# A minibinder for the exposed sheet of elongation factor P

A tyrosine stood out at this site on elongation factor P. It lay at the start of an exposed strand, where both helices of an 85-residue minibinder and one of its strands met around the ring. Every structure described here was predicted, and every verdict on binding came from scoring those models rather than from measurement.

Target sequence: MRVIASSIRKGNVIEQDGKLYVVVSAENIHPGKGTPVSQIEMRRISDGVKISERYKTTDQVEKATIEERNFTFLYEDGDGYHFMNPETYDQVQVSKDVVGDAAAYLQPDMTVKLSTHDVNVVSLALPQRVTLEVVETEPVTKGQTASSSYKPAVLSNGIRTTVPPHIAVGTRIVVMTEDGSYSERAKD

Starting binder: SDRRLRRYRAVQVRIIFIILRKYRSMSEEEKELGIELMKIILQNIELSKELEGKEVRMKRVKYKVKVGGKTRTVLGEKAILKGEQ

The predicted pose of the binder on its target:
């Protein structure tokens, strides 16, 4: 979609010369004299190269149309991560670079949101909350109070976090996928 | 290798269970699509057994499926001999 440069914000995707760029920053500059400009810093999705472009605020740029859809995670292999659209059953492969650190939270049959431009996946969003099992932590001791500091724990996906002192090995807990923090014990 | 084939088949069976889990809530056309996909998946599972002991790769494929008089394209995966196109 063609839009004016002054409307571009951080997080928008621009298509330029057949390549996609994620906007890292955008600043509109209004000098007392002269033409207002939009200074846009962006990163090419294909190789991560950062570029800076200066547009007149009224210049037309191609803003990529991004569709967001739910996909079910199937499995991972040497070629990447494989998902299925639960409505069409289309299987798509997502590169390890796009999945990034989110890979640690992926579980079979888990629903994620994939952002696409045409047929290409450009980003993945995890659910906010994920249930994991504590596989390593300090034993629970009698007389320990609820006011005790959180203790280190290792989760079933290998992530390290801190948990309340009453949490034992084998406890299923809910963590926030943004930072791995403990939220609550799982109710299942 | 046989490990790749076992993983491939396990994934295909999981897809069948996903379809079956939703079957009661599907429209008539969705049920027809689900049935045709399960047929294709079962055929591919059977064909994969002929590849045991051989070098294999996973190929992304496009299935053309007729549903309600219209042709649908569904993206999937098939095990083939390494070096085959």
């Amino acid at each position: 979609m063609r839009v004016i440069a002054s409307s571009i914000r951080k997080g928008n995707v621009i298509e330029q010369d057949g390549k996609l760029y994620v906007v890292v920053s955008a600043e509109n500059i209004h000098p007392g004299k002269g033409t207002p400009v939009s200074q846009i810093e962006m990163r090419r999705i294909s190789d991560g190269v950062k570029i800076s472009e200066r547009y007149k605020t009224t210049d037309q740029v191609e803003k990529a149309t991004i569709e967001e859809r739910n996909f079910t995670f199937l499995y991972e292999d040497g070629d990447g991560y494989h998902f299925m659209n639960p409505e069409t059953y289309d299987q798509v492969q997502v590169s390890k670079d796009v999945v990034g650190d989110a890979a640690a939270y992926l579980q079979p049959d888990m629903t994620v949101k994939l952002s696409t431009h045409d047929v290409n996946v450009v980003s993945l969003a995890l659910p906010q909350r994920v249930t994991l099992e504590v596989v390593e932590t300090e034993p629970v001791t009698k007389g320990q109070t609820a006011s005790s500091s959180y203790k280190p724990a290792v989760l079933s996906n290998g992530i390290r976090t801190t948990v309340p002192p009453h949490i034992a090995v084998g406890t299923r807990i809910v963590v926030m996928t943004e930072d791995g923090s403990y939220s609550e014990r799982a109710k299942d | 290798s046989d490990r790749r084939l076992r993983r491939y088949r396990a994934v295909q069976v999981r897809i069948i269970f996903i379809i079956l889990r939703k079957y009661r809530s599907m429209s008539e056309e969705e049920k027809e699509l689900g049935i045709e996909l399960m047929k294709i998946i079962l055929q591919n599972i059977e064909l994969s057994k002929e590849l045991e002991g051989k070098e294999v790769r996973m190929k992304r494929v496009k299935y053309k499926v007729k549903v309600g008089g219209k042709t649908r394209t569904v993206l999937g995966e098939k095990a083939i001999l390494k070096g085959e196109q």

That tyrosine, target Y89, was surrounded by binder I19, L33, L37 and V74. The binder's helix 1 also crossed target L74, Y75 and M84, while its strand 2 made hydrogen bonds with target D90 and Q91 through the backbone of L75. Each mutant was built on, and compared with, the working design, meaning the best-ranked sequence up to that point.

## The face around target Y75

The first mutant was V11S+R14K+E77R. On helix 1, V11 had rested against target L74 and Y75, and R14 had hydrogen-bonded to the L74 backbone and touched target D109. On strand 2, E77 had hydrogen-bonded to Y75. The ranking hardly moved, and the starting design stayed in place.

S11 now hydrogen-bonded to Y75, K14 only grazed L74, and R77 bonded to target Y75 and H82 while forming a salt bridge with target D77. Binder Q12 and I15 also reached target Q91. The polar gains may have offset the lost packing and backbone bond.

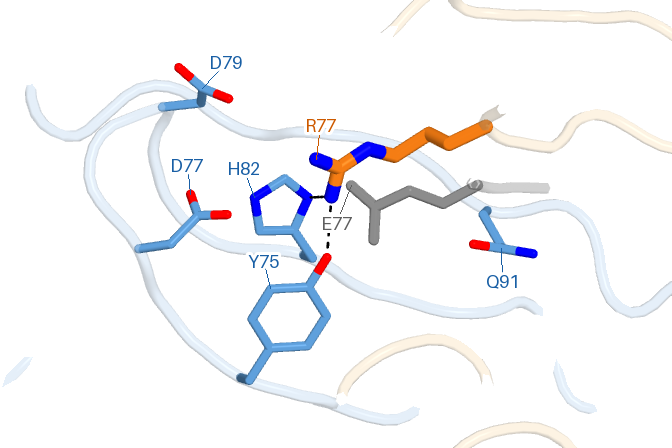
E77R is shown with target Y75, D77, D79, H82 and Q91, the old side chain in gray, the new one in orange and the target residues in blue. Here and below, any dashes link polar atoms that lie close in one sampled model; the text follows the consensus of the predictions, so the two can differ.

R7Y replaced a helix 1 arginine that lay against target Y75 and hydrogen-bonded to the backbone of target E76. This mutant ranked worse. It could not be placed reliably on the target, but a rigid ring may fit beside Y75 less easily than a flexible chain does.

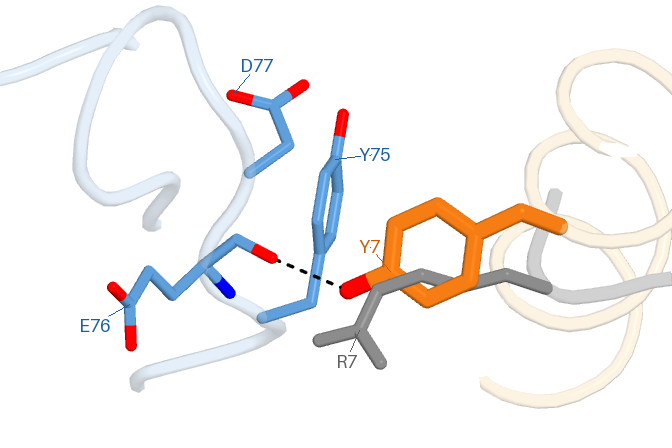
R7Y is shown beside target Y75, E76 and D77.

## The strand edge at target D90 and Q91

G76R put a long side chain on a strand 2 glycine that had only brushed target Q91. Predicted stability was essentially unchanged. R76 hydrogen-bonded to Q91 and the backbone of target Y89, but binder V74 lost its contact with Y89, so one interaction was probably traded for another.

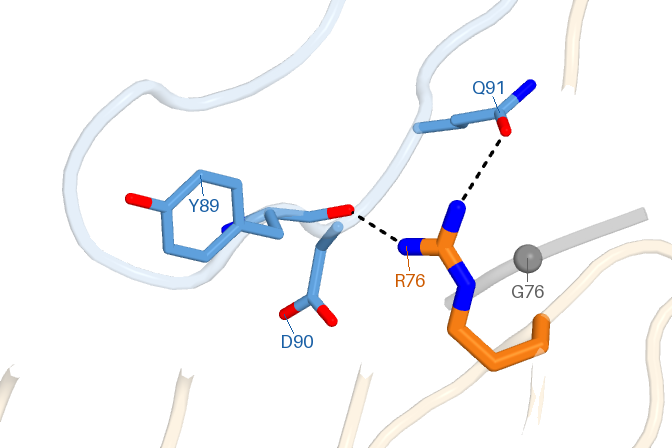
G76R is shown with target Y89, D90 and Q91.

In I15V+T73V+L75E, the helix 1 swap shortened a residue that sat against target L74 and M84. On strand 2, T73 had been marginally in contact with target D90, and L75 had leaned on D90 while making the backbone bonds. The combination was predicted to destabilize the complex, and it gave no dependable geometry. Thinner hydrophobic packing and a carboxylate near D90 were both plausible causes.

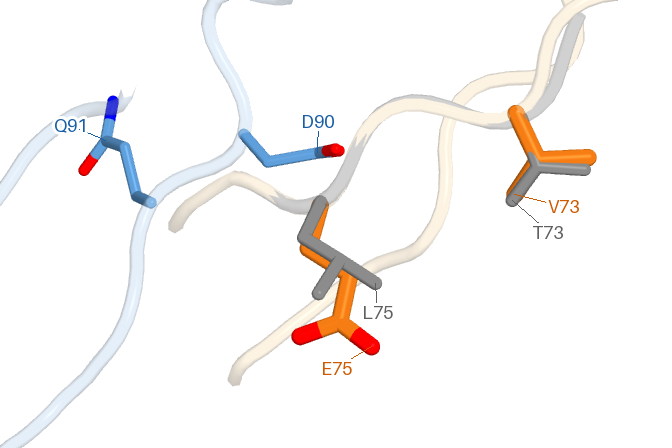
L75E and T73V are shown opposite target D90 and Q91.

L75E+G76L+K82V combined the same swap opposite target D90 with changes to the glycine near target Q91 and to a loop lysine that had no lasting target contact. It ranked below the working design, with no trustworthy binding arrangement. Because both mutants containing L75E fell, repulsion from D90 became a reasonable suspicion, although that swap was never tested alone.

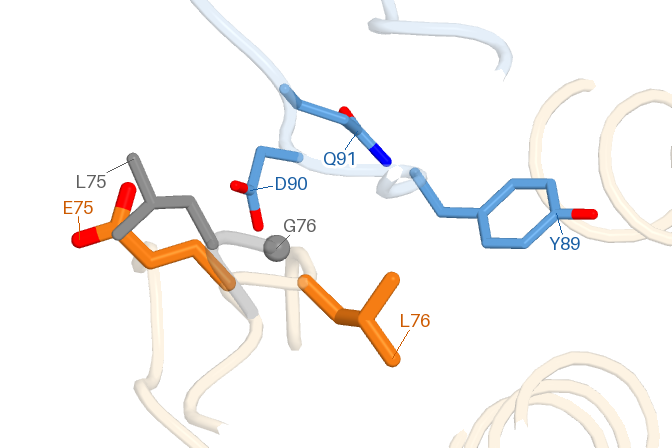
L75E and G76L are shown with target Y89, D90 and Q91.

## The rim and strand 2

K22N shortened a helix 1 lysine that hydrogen-bonded to the backbone of target P86. The mutant ranked level with the working design. N22 made no persistent contact with the target, which suggested that the lysine's bond contributed little, as is common where water competes for the same groups.

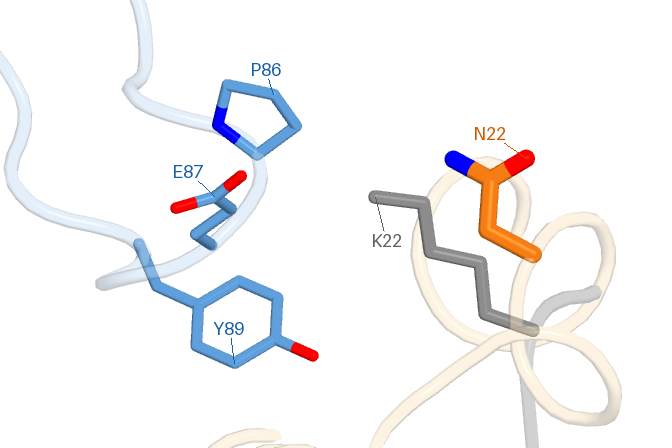
K22N is shown near target P86, E87 and Y89.

R4Y+M26I+E77Y changed scattered positions. R4 on helix 1 had no regular partner, loop residue M26 skimmed target Y89, and E77 hydrogen-bonded to target Y75. A less stable complex was predicted, and the binder's placement was uncertain. The added rings may have been hard to accommodate, but no single swap could be blamed.

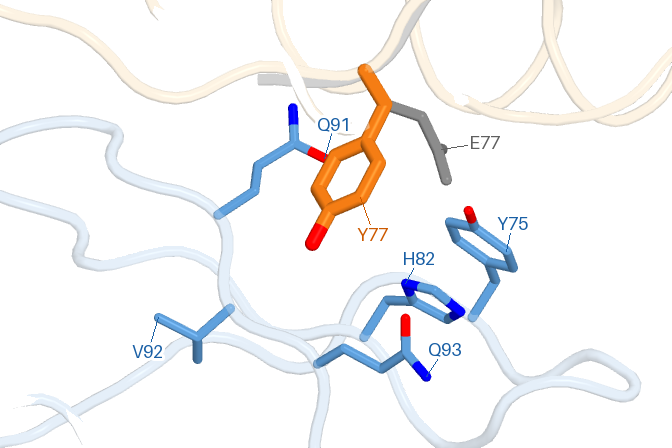
E77Y is shown with target Y75, H82, Q91, V92 and Q93, with the mutant laid onto the earlier design's pose.

L75V trimmed the strand 2 residue that lay against target D90 and bonded through its backbone to D90 and Q91. It made no appreciable difference to the ranking. V75 gave up the packing but kept the backbone bonds. Valine suits β-strands, and the pairing seemed to matter more here than the reach of leucine.

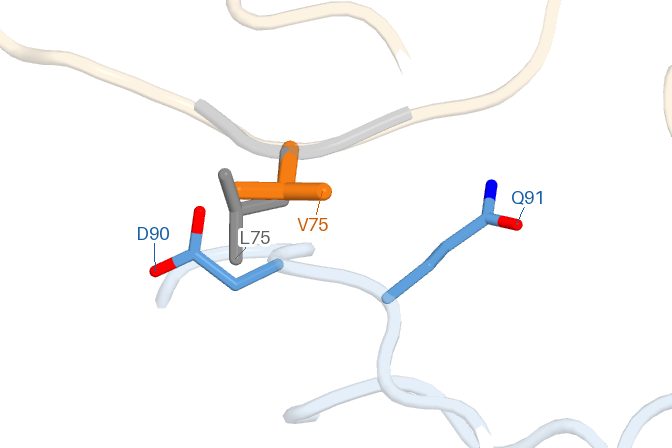
L75V is shown opposite target D90 and Q91.

Next door, V74F enlarged a side chain that touched target Y89. The swap was predicted to destabilize the complex. No reliable model emerged, though a phenyl ring could well have crowded the space that binder I19, L33 and L37 already shared around the tyrosine.

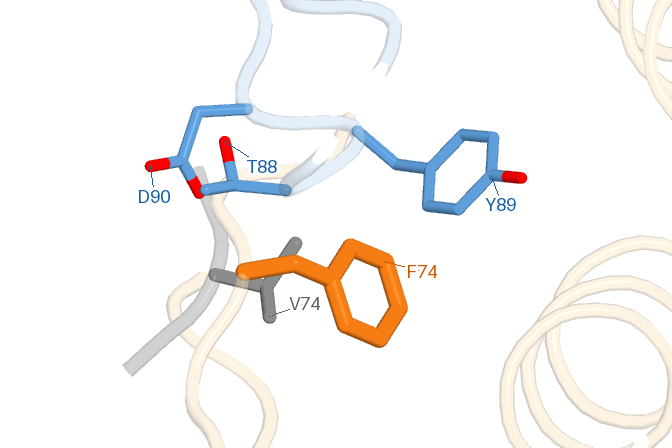
V74F is shown beside target T88, Y89 and D90.

## The helices over target Y75 and Y89

R7M+R14K+L75W altered the arginine at target Y75 and E76, the arginine at target L74 and D109, and the leucine paired with target D90 and Q91. It ranked worse, and its position on the target was left unresolved. A bulky tryptophan might have disturbed the strand pairing, but the swaps could not be separated. The starting sequence remained the working design.

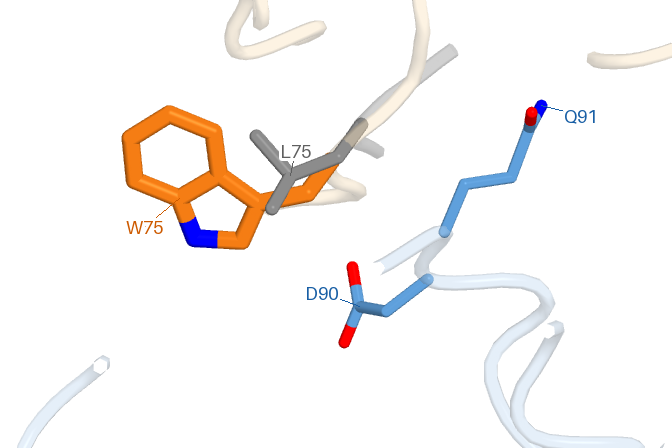
L75W is shown with target D90 and Q91.

R7M was then made alone, replacing the arginine that lay along target Y75 and bonded to the backbone of target E76. It ranked far better and became the working design.

M7 kept the Y75 contact without the backbone bond, while binder R4 gained a hydrogen bond to Y75 and a salt bridge with target D77. Methionine is flexible and sits well against aromatic rings, and the newly engaged R4 may have supplied much of the gain. The result also suggested that R7M by itself had not caused the preceding mutant's drop.

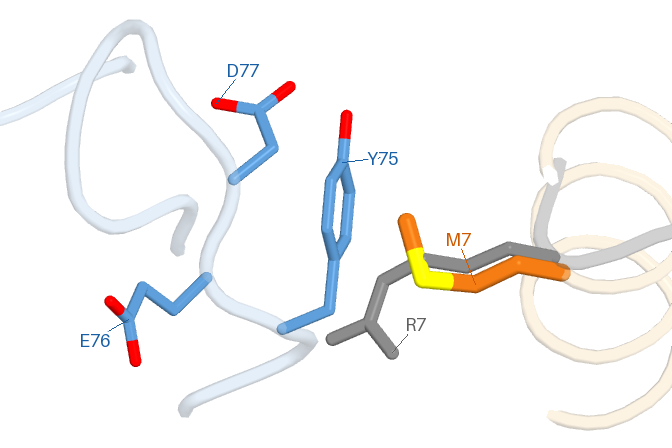
R7M is shown beside target Y75, E76 and D77.

L37Q placed an amide on helix 2, where leucine had pressed against target Y89. This swap was predicted to stabilize the complex and was carried forward with R7M. Q37 still lay against Y89, and it added hydrogen bonds to target D90 and the backbone of target T88. Glutamine probably suited the spot because its methylenes could cover the ring while its tip met the polar groups nearby.

Contacts shifted elsewhere too. Binder R4 exchanged its bond to target Y75 for a salt bridge with target D79, and binder Q12 and I15 engaged target Q91. Binder R14 and L33 lost their packing against target L74 and Y89, respectively.

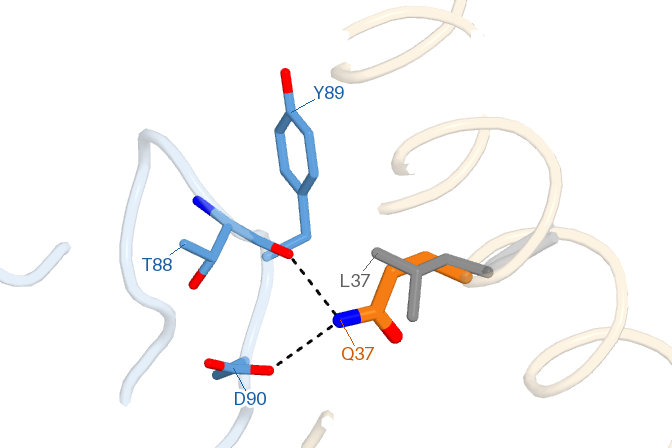
L37Q is shown with target T88, Y89 and D90, with the old binder laid onto the new pose.

## The binder's sheet and helix 1

E77I removed the charge from a strand 2 residue that, in the working design, hydrogen-bonded to target H82 and lay against both H82 and Q91. The ranking held steady, and the swap was not kept. I77 retained only the Q91 contact. Binder R60 bonded to target N120 and binder L75 reached target V119, but R14 lost its bond to the backbone of target L74, so gains and losses apparently cancelled.

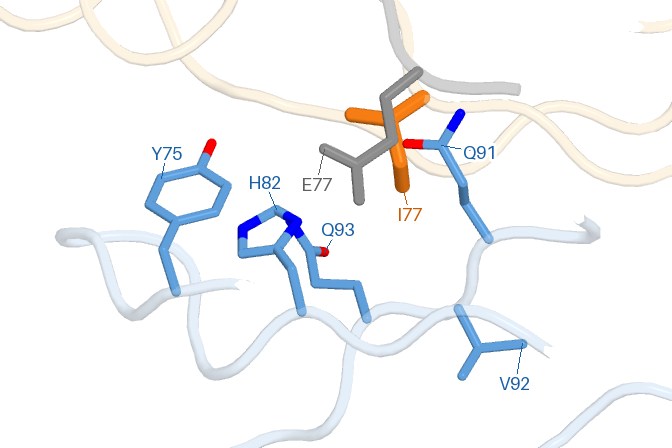
E77I is shown among target Y75, H82, Q91, V92 and Q93.

I19L moved a methyl branch on a helix 1 residue in contact with target Y89. The mutant ranked far worse and yielded no credible bound arrangement. Since the two side chains match in size and are similarly hydrophobic, the likely cause was shape, with the β-branched isoleucine fitting against the ring in a way that leucine could not.

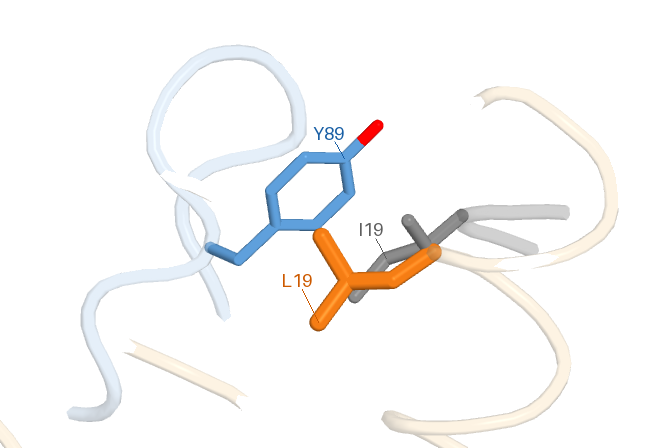
I19L is shown next to target Y89.

M7R returned arginine to the position where methionine rested on target Y75, this time with Q37 present. The predicted complex was about as stable as before, so the working design kept M7. R7 lay against Y75 and regained its bond to the backbone of target E76, while binder E77 bonded to Y75 again. Methionine's large earlier advantage thus seemed to depend on the surrounding sequence, for reasons the contacts did not fully explain.

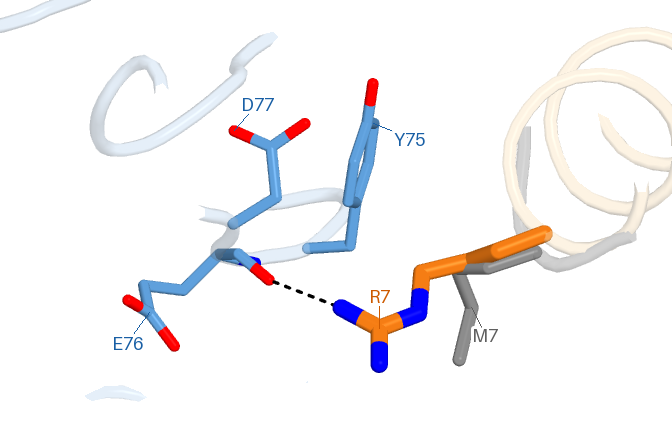
M7R is shown with target Y75, E76 and D77.

M7R+R60N+E77I combined the swaps at the methionine on target Y75 and the glutamate on target H82 and Q91 with one on strand 1, where R60 had hydrogen-bonded to the backbone of target V119. Together they ranked better, and all were carried forward.

N60 settled against target V92, Q93 and V119 and bonded to the backbones of Q93 and V119. I77 covered target H82, Q91, V92 and Q93, while R7 stayed on Y75. Binder K62 formed a salt bridge with target D118, R4 bonded to the backbone of target D77, and M58 traded a backbone bond to target D79 for contact with H82. Binder R14 and I15 let go of target L74.

M7R and E77I had each been neutral alone, which pointed to R60N or its interplay with them, although R60N was never isolated. The shorter side chain may have let the binder's sheet lie closer to the target.

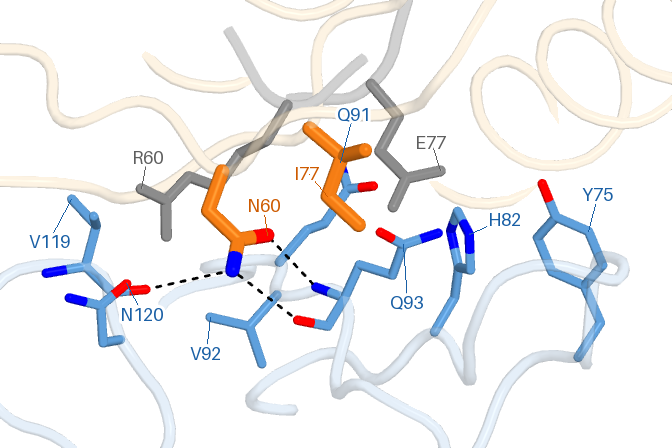
E77I and R60N are shown with target Y75, H82, Q91, V92, Q93, V119 and N120.

Q12S shortened a helix 1 glutamine that hydrogen-bonded to target Q91. It ranked neither clearly better nor clearly worse, and was not adopted. S12 had no consistent target partner, so the bond appeared dispensable, perhaps because binder I15, L75 and I77 also held Q91.

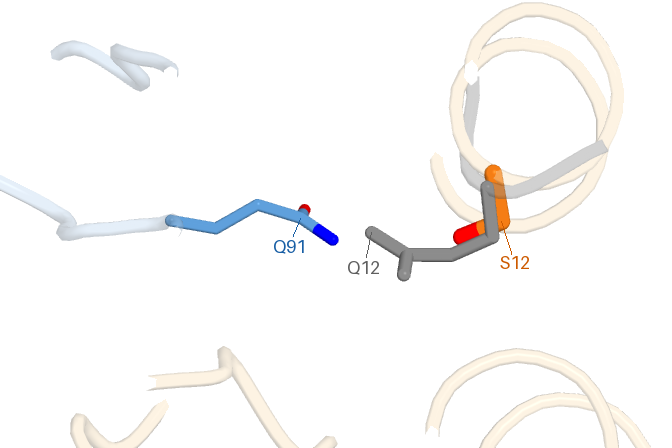
Q12S is shown beside target Q91.

## The interface as a whole

The best design overall ranked far better than the start and had a confidently predicted interface. It differed from the start by L37Q+R60N+E77I, position 7 having returned to arginine.

Final binder: SDRRLRRYRAVQVRIIFIILRKYRSMSEEEKELGIEQMKIILQNIELSKELEGKEVRMKNVKYKVKVGGKTRTVLGIKAILKGEQ

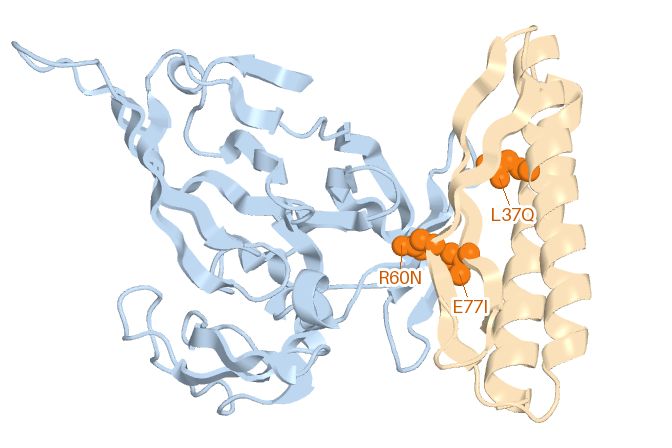
The whole final complex is shown with the target in pale blue, the binder in pale orange and the side chains that differ from the start as orange spheres.

The predictions favored a closely fitted surround for target Y89, with isoleucine at binder position 19, a small hydrophobic residue at 74, and a glutamine at 37 that also reached target T88 and D90. Along target D90 and Q91, they favored backbone pairing from binder position 75, where leucine and valine served about equally.

On helix 1, the best model used hydrophobic V11, I15 and I18 to cover target L74, Y75 and M84, and R4 to meet target D77 and D79. Position 7 called for a long, flexible chain against Y75, with methionine well ahead in the starting sequence and arginine its equal once Q37 was present. On the binder's sheet, N60 and I77 were favored in combination over target H82, V92, Q93 and V119, with K62 paired to target D118. The hydrogen bonds from binder Q12 and K22 counted for little.

The models argued most directly against leucine at binder position 19 and against the aromatic swaps R7Y and V74F. Glutamate or tryptophan at 75 and tyrosine at 77 also looked worth avoiding, though that evidence came only from combined swaps.